# Antibody Fv Variants Against an SH3 Domain-Binding Glutamic Acid-Rich-Like Protein

Target, SH3 domain-binding glutamic acid-rich-like protein from Parasitiformes (residues cited without a prefix): MVIKMYVSGISASKEVKKNQQRALMILESIKVPFESIDITEPGKEEDRDFMKEHCKKVDGVCTLPPHFFNEKEYCGDFEDFDQATEEDRLILFLKLDPSEYNLNGSHDRASAPKACTTTTA

Starting antibody Fv, heavy chain (H:) and light chain (L:), each numbered sequentially from its first residue: VH: QVHLQQSGAELMKPGASVKISCKATGYTITDNMMEWVKQRPGHGLEWLGEIVPVLRKAHYNEKFKGKATFTTDTSSNTAYMQLSSLTSEDSAVYYCSRGSYERGMDYWGQGTSVTVSS VL: DIVMTQATPSIPVTPGESVSISCRSNKSLLFSIGNYRLYWFLQRPGQSPRLLIFRASNRDSGVPDRFSGSGSGTAFTLRISRVEAADVGIYFCLQNAFLPSTFGAGTKLELK

Here is the predicted structure of the unmutated complex.
């Protein structure tokens, strides 16, 4: 099973770049194997079209990248990913088998206080 | 020009605790993971774990769980590692290293020597 | 834990020679297509480790092209052509495909 993270590299706004970096860091930290697919790269037209066909839409327009797939099955956009992370259910959100991963996504944050994005002194 | 500056050498007594700092310049620590590595002569390099500052979450090598605690202070752009209940086995050089998805451990601090007297 | 094996603890060399350093894992380090989570570091005497190669075959910025990485699956090689005196030190491999990340024991490159 391969998680696919569809990203926008060239034209990404500051918010999109921030969200993409956060998602990359989270996936890396829990050692979930994934491919990052930059839909703005030459030769990625088929991948871009696939993403646009299946992504979450508001008023007929795909929500902002990144978008997450398990192979061909849509998991959600960054808002959904972030929500799943907050609710400690990331492995389930990615449609992965918890028994195959050392970390249970549904329990990653169950016993800890909700993290602030700053650890202000 | 990313740089990681670690605190100075520590001479400690058994049973004490020590806190090592790792101040980052040239990037914001919430943009990356921070890795911690232990080096003893004859034992090579051992990964202690990592902290993901934006999530305030750490992954510890099970061998060091309860021994090492990772924290960050984003206002000072500094990562910390505390070692508790020190023994002679904790005498080592400790490194912080920036973790990135692309390049892994791409920048390393200069190391902090901890010596635990008998 | 994933065991990383560097079978040769020390390799004596003469400047100008080429050398290969091997690293094997007891489990495939394939993370995703084309992405082996295998890294090479050099630690010169008295210094902290320095990244040389990331993801099996990619040179880090500022690393001379006489360093190259290759391999796949469970077997990886760092090749150094035209060894220079500045290349002496200990070479470590690291896997970052599984928690905990683990290092090889190191291969010391030393002048004859």
């Amino acid at each position: 099973m391969v998680i696919k993270m569809y990203v926008s590299g060239i034209s990404a706004s500051k918010e999109v770049k921030k969200n993409q970096q956060r998602a990359l860091m989270i996936l890396e930290s829990i050692k979930v194997p994934f491919e990052s697919i930059d839909i703005t790269e030459p030769g990625k037209e088929e991948d871009r079209d696939f993403m646009k066909e299946h992504c979450k839409k508001v008023d007929g327009v795909c929500t902002l990248p990144p978008h997450f797939f398990n192979e061909k099955e849509y998991c959600g956009d960054f808002e959904d990913f972030d929500q799943a992370t907050e609710e400690d259910r990331l492995i389930l959100f990615l449609k992965l088998d918890p028994s195959e991963y050392n970390l249970n996504g549904s329990h990653d944050r169950a016993s800890a206080p909700k993290a602030c994005t700053t650890t202000t002194a | 020009q990313v740089h990681l500056q670690q605190s100075g050498a520590e001479l400690m007594k058994p049973g004490a605790s020590v806190k090592i700092s790792c101040k980052a310049t040239g990037y914001t620590i919430t943009d990356n993971m921070m890795e911690w590595v232990k080096q003893r002569p004859g034992h090579g390099l051992e990964w202690l774990g990592e902290i993901v500052p934006v999530l305030r979450k750490a992954h510890y090598n099970e061998k060091f769980k309860g021994k090492a605690t990772f924290t960050t202070d984003t206002s000072s752009n500094t990562a910390y590692m505390q070692l508790s209940s020190l023994t002679s086995e904790d005498s080592a050089v400790y490194y912080c290293s920036r973790g990135s998805y692309e390049r892994g451990m791409d920048y390393w601090g200069q190391g902090t020597s901890v010596t635990v007297s008998s | 834990d994933i065991v990383m094996t560097q079978a040769t603890p020390s390799i004596p060399v003469t400047p100008g020679e080429s050398v290969s350093i091997s690293c094997r894992s007891n489990k495939s380090l394939l993370f995703s297509i084309g992405n082996y989570r295998l890294y090479w570091f050099l630690q010169r005497p008295g210094q902290s480790p320095r990244l040389l190669i990331f993801r099996a075959s990619n040179r880090d910025s500022g690393v001379p092209d006489r360093f190259s990485g290759s391999g796949s699956g469970t077997a990886f090689t760092l090749r150094i052509s035209r060894v220079e005196a500045a290349d002496v030190g200990i070479y470590f491999c690291l896997q970052n495909a599984f928690l905990p990340s683990t290092f090889g024991a190191g291969t010391k490159l030393e002048l004859k």

All structures and binding effects reported here were computed by a model; nothing was tested in an assay.

## L:R37M/L:L99M

Predicted binding change for L:R37M/L:L99M: decrease. The starting design remained the baseline. In it, L:R37 in CDR-L1 formed a salt bridge with E28, and L:L99 in CDR-L3 packed against K31. The model gave neither methionine a reliable placement, so their new contacts are unknown. Methionine carries no charge and could not have kept the salt bridge, which may explain part of the loss. The two substitutions were not separated.

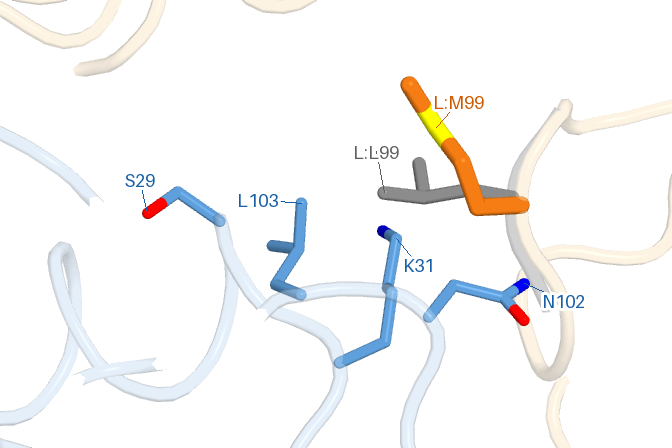
Close-up of L:L99M laid onto the earlier design's pose, with the old side chain in gray, the new one in orange and target residues S29, K31, N102 and L103 in blue. The close-ups each come from a single predicted structure, whose polar contacts are dashed; the description keeps to bonds found in a majority of the models.

## H:Y101I

Versus the baseline, the H:Y101I variant was predicted to be the stronger binder, and it became the new baseline. H:Y101, in CDR-H3, had packed on L24, E28 and F34. The isoleucine kept L24 and E28, gave up F34 and gained M25. The pose shifted, and H:M33 lost its contact with S29 while H:V52 lost M25. A plausible reason for the gain is that a purely aliphatic side chain suited L24 and M25 better than a tyrosine with its polar hydroxyl. As a single substitution, this result belongs to position H:101 alone.

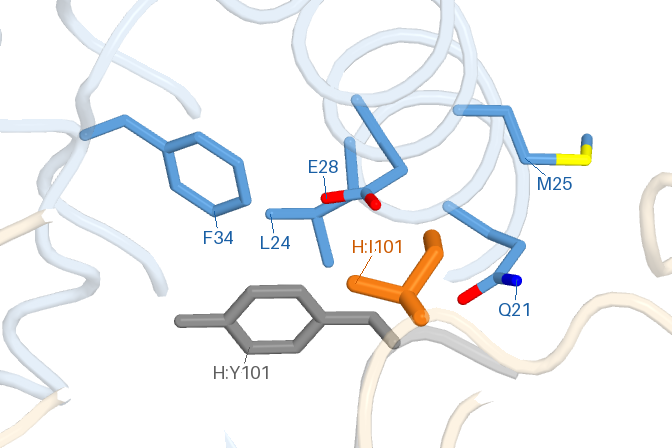
Close-up of H:Y101I with target residues Q21, L24, M25, E28 and F34.

## L:L30G/L:F31S

Computationally, the L:L30G/L:F31S variant bound far less favorably than the baseline, which was retained. Both positions lie in CDR-L1. L:L30 had no steady contact with the target, whereas L:F31 packed on K31, V32, P33 and F34. Neither replacement could be placed with confidence. Serine is small and polar, so it probably could not replace the broad hydrophobic surface of phenylalanine. The contacts point to L:F31 as the greater loss, but the pair was tested only together.

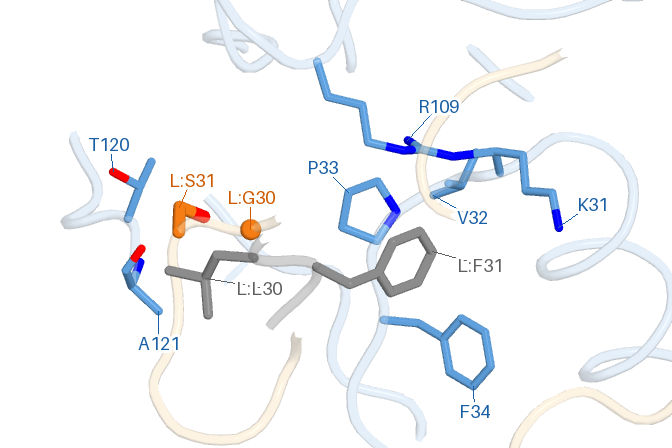
Close-up of L:F31S and L:L30G laid onto the earlier design's pose, with target residues K31, V32, P33, F34, R109, T120 and A121.

## H:M33F/H:V52H

There was reason to expect weaker binding from H:M33F/H:V52H, and the baseline stayed in place. H:M33, in CDR-H1, packed on M25 and E28; H:V52, in CDR-H2, made only marginal contact with S29. The model was unsure where either new side chain would sit. Histidine is more polar than valine and may have been a poor match for a position close to M25, but this variant alone could not show which substitution did the harm.

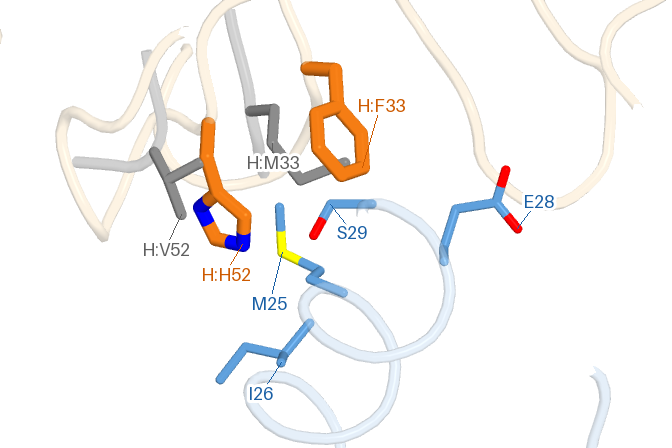
Close-up of H:M33F and H:V52H with target residues M25, I26, E28 and S29.

## H:M33F/H:V54L

The predicted effect of H:M33F/H:V54L on binding was favorable, and the variant became the new baseline. H:F33 kept the contacts that H:M33 had made with M25 and E28, and added S29. H:L54, in CDR-H2, packed on R22 and M25 just as H:V54 had. The pose shifted: H:V52 regained M25, while H:H59 lost its slight packing on S29. Larger hydrophobic side chains probably covered M25 more fully. The gain belongs to the pair. Because H:M33F also appeared in the weaker H:M33F/H:V52H variant, suspicion there falls on H:V52H, though the partners differed.

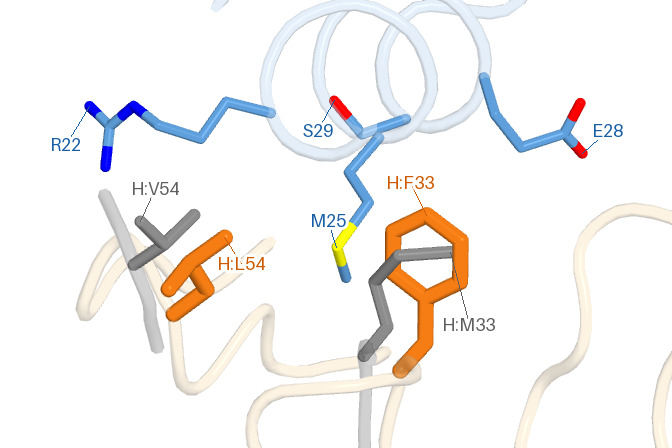
Close-up of H:M33F and H:V54L with target residues R22, M25, E28 and S29.

## H:H59L/H:I101S

Predicted binding change for H:H59L/H:I101S: a large decrease. The baseline did not change. H:H59, in CDR-H2, was making only marginal contact with S29, while H:I101 packed on L24, M25 and E28. Neither leucine nor serine received a dependable position. Serine offers little hydrophobic surface, so the loss of isoleucine's packing is a likely contributor. The share owed to H:H59L remained unknown.

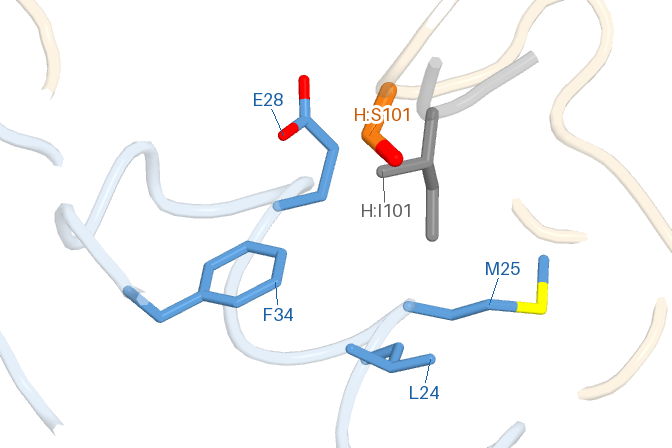
Close-up of H:I101S laid onto the earlier design's pose, with target residues L24, M25, E28 and F34.

## L:F98Y

Versus the baseline, the L:F98Y variant was predicted to be an equally good binder, so the baseline was kept. L:F98, in CDR-L3, had no steady contact with the target. The tyrosine packed on H107 and D108, and the pose shifted. These added contacts brought no predicted benefit, and the contacts themselves do not explain why.

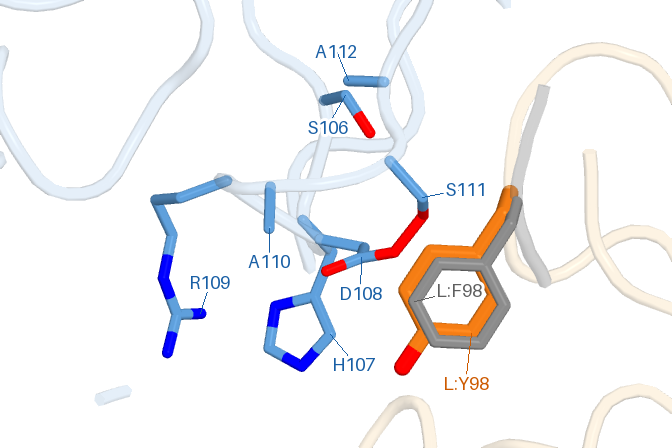
Close-up of L:F98Y with target residues S106, H107, D108, R109, A110, S111 and A112.

## H:L54D/H:I101V

Computationally, the H:L54D/H:I101V variant bound unfavorably compared with the baseline, which was carried forward unchanged. H:L54 had packed on R22 and M25; the aspartate formed a salt bridge with R22 but no longer packed on M25. H:V101 held the same three contacts as H:I101: L24, M25 and E28. In the shifted pose, H:H59 packed on S29 again, but H:V52 lost M25. One reading is that the new charge pair did not repay the lost hydrophobic cover. The retained contacts at H:101 make H:L54D the likelier cause, without proving it.

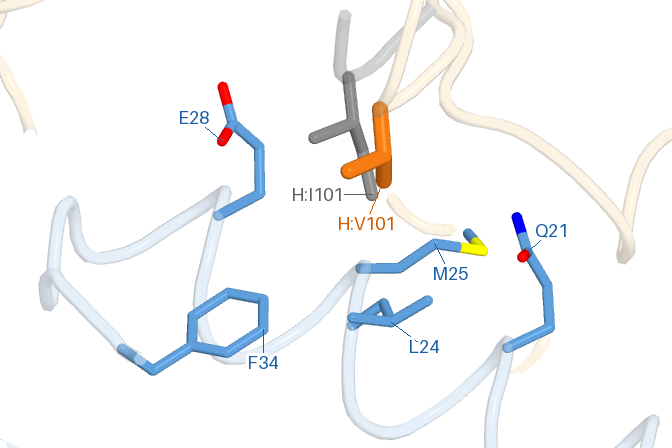
Close-up of H:I101V with target residues Q21, L24, M25, E28 and F34.

## L:L99Y/L:S101Y

There was reason to expect stronger binding from L:L99Y/L:S101Y, which became the new baseline. Both residues are in CDR-L3. L:L99 had packed on K31 and D108; its tyrosine replacement kept K31, lost D108 and used its side chain to hydrogen-bond to the backbone of S29. L:S101 had no steady contact, but L:Y101 both packed on K31 and hydrogen-bonded to it. Elsewhere, H:L55 gained M25 and H:H59 gained S29. Tyrosine combines an aromatic ring with a polar hydroxyl, which probably suited the long, charged K31. The contribution of each tyrosine was not isolated.

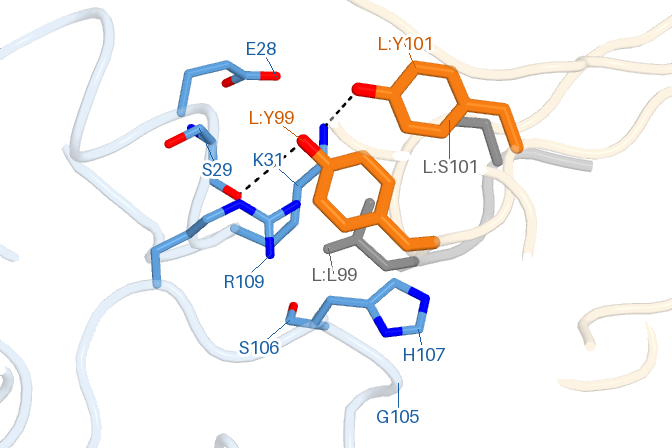
Close-up of L:L99Y and L:S101Y with target residues E28, S29, K31, G105, S106, H107 and R109.

## H:A58T

The predicted effect of H:A58T on binding was null, and the baseline stood. Position H:58, in CDR-H2, had no steady contact with the target as either alanine or threonine. The pose shifted slightly enough to leave the interface much as it was, apart from L:F98 now packing on R109. With no direct contact made or lost at H:58, the absence of a predicted effect is unsurprising.

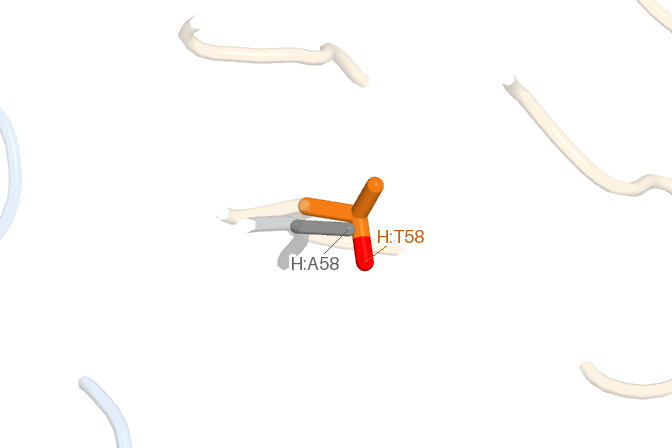
Close-up of H:A58T, with no target residue close enough to be drawn.

## H:F33K/H:L55F

Predicted binding change for H:F33K/H:L55F: a large decrease. The baseline was not replaced. H:F33 had packed on M25, E28 and S29, and H:L55 on R22, M25 and I26. In the variant, the antibody was modelled in a different pose: H:K33 packed on P98, and H:F55 on L92, K95, L96 and D97. The charged lysine was probably a poor substitute for an aromatic ring against M25. The effect of H:L55F could not be judged separately.

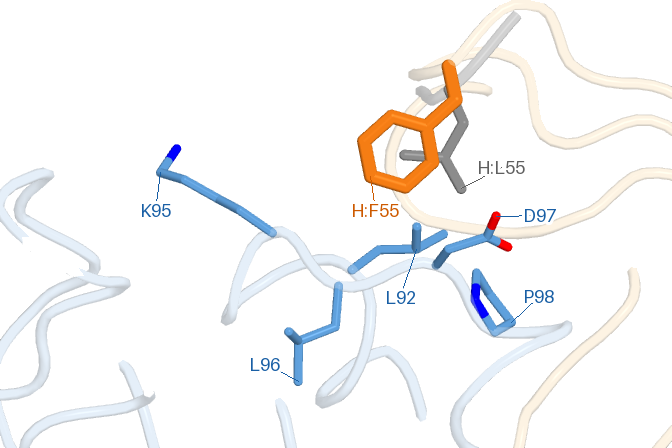
Close-up of H:L55F, with the old binder laid onto the new pose and target residues L92, K95, L96, D97 and P98.

## H:V52I/L:S32V

Versus the baseline, the H:V52I/L:S32V variant was predicted to be the stronger binder, and it became the new baseline. H:I52 kept the packing on M25 that H:V52 had made. L:S32, in CDR-L1, had only grazed P33; L:V32 packed on both V2 and P33. The pose shifted, and H:D31 gained a hydrogen bond to Q21. Exchanging polar serine for hydrophobic valine beside V2 and P33 offers a reasonable explanation, but the gain cannot be divided between the two substitutions.

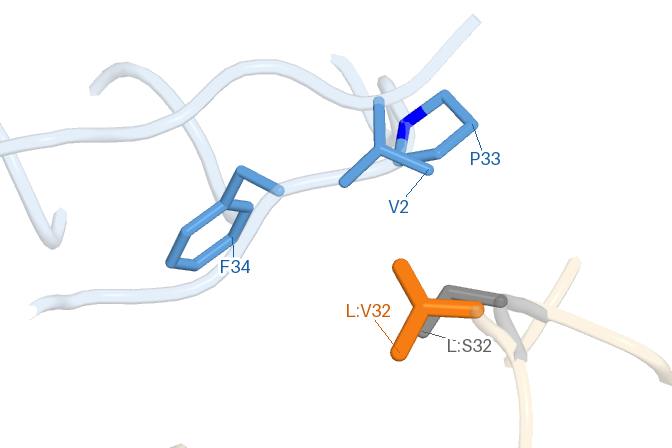
Close-up of L:S32V with target residues V2, P33 and F34.

## L:F31K

Computationally, the L:F31K variant bound unfavorably compared with the baseline, which was retained. L:F31 had packed on K31, V32, P33 and F34. The lysine at L:31 instead hydrogen-bonded to the backbone of the target's K31 and formed a salt bridge with D108. These polar contacts apparently did not make up for the hydrophobic packing lost on V32, P33 and F34. This was a single substitution, so the predicted loss can be assigned to L:31.

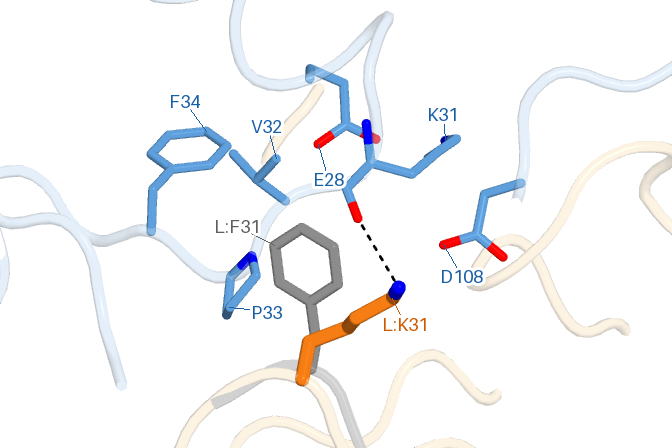
Close-up of L:F31K with target residues E28, K31, V32, P33, F34 and D108.

## H:R56K/L:F98L

There was reason to expect H:R56K/L:F98L to make binding neither stronger nor weaker, and the baseline was kept. H:56, in CDR-H2, had no steady contact before or after the substitution, which also preserved its positive charge. L:F98 likewise had no steady contact, whereas L:L98 packed on R109. As with L:F98Y, a new contact from this position brought no predicted gain.

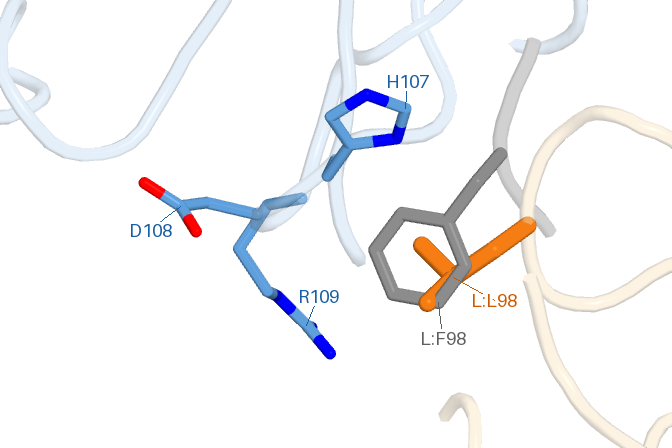
Close-up of L:F98L with target residues H107, D108 and R109.

## Best Design

The H:V52I/L:S32V variant remained the overall best. Relative to the start, it carried H:M33F/H:V52I/H:V54L/H:Y101I and L:S32V/L:L99Y/L:S101Y, and its predicted binding was far better.

Best design, heavy and light chains: VH: QVHLQQSGAELMKPGASVKISCKATGYTITDNFMEWVKQRPGHGLEWLGEIIPLLRKAHYNEKFKGKATFTTDTSSNTAYMQLSSLTSEDSAVYYCSRGSIERGMDYWGQGTSVTVSS VL: DIVMTQATPSIPVTPGESVSISCRSNKSLLFVIGNYRLYWFLQRPGQSPRLLIFRASNRDSGVPDRFSGSGSGTAFTLRISRVEAADVGIYFCLQNAFYPYTFGAGTKLELK

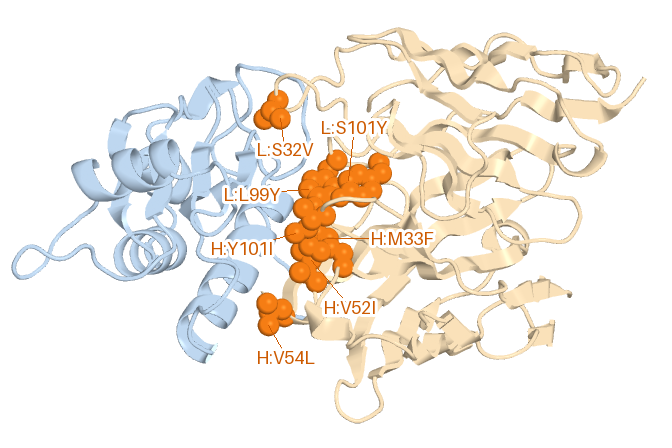
The whole final complex, with the target in pale blue, the binder in pale orange and the side chains that differ from the start as orange spheres.

## What This Target Wants From a Binder

The predictions favored a hydrophobic heavy-chain surface over L24, M25 and I26. H:101 carried the clearest lesson: isoleucine alone improved on tyrosine, while serine appeared in a much weaker pair. Phenylalanine at H:33, isoleucine at H:52 and leucine at H:54 all belonged to improved pairs, so their separate contributions are uncertain. Lysine at H:33, histidine at H:52 and aspartate at H:54 each appeared in weaker pairs, which advises caution with polar or charged replacements there. H:L55 also packed on this patch, and its one replacement, phenylalanine, came in a much weaker pair.

On the light chain, the predictions favored keeping phenylalanine at L:31 against V32, P33 and F34; lysine alone weakened binding, and serine was part of a much weaker pair. Valine at L:32 extended this hydrophobic contact, and tyrosines at L:99 and L:101 engaged K31, though all three gains came in pairs. Keeping L:R37 opposite E28 was also favored, with the doubt that its loss was tested only alongside L:L99M.

Positions H:58 and L:98 tolerated the changes tried, with no predicted gain. Overall, the predictions favored hydrophobic cover around M25 and P33, tyrosines at K31 and a positive charge at E28, and they warned against trading buried hydrophobic contact for a new salt bridge.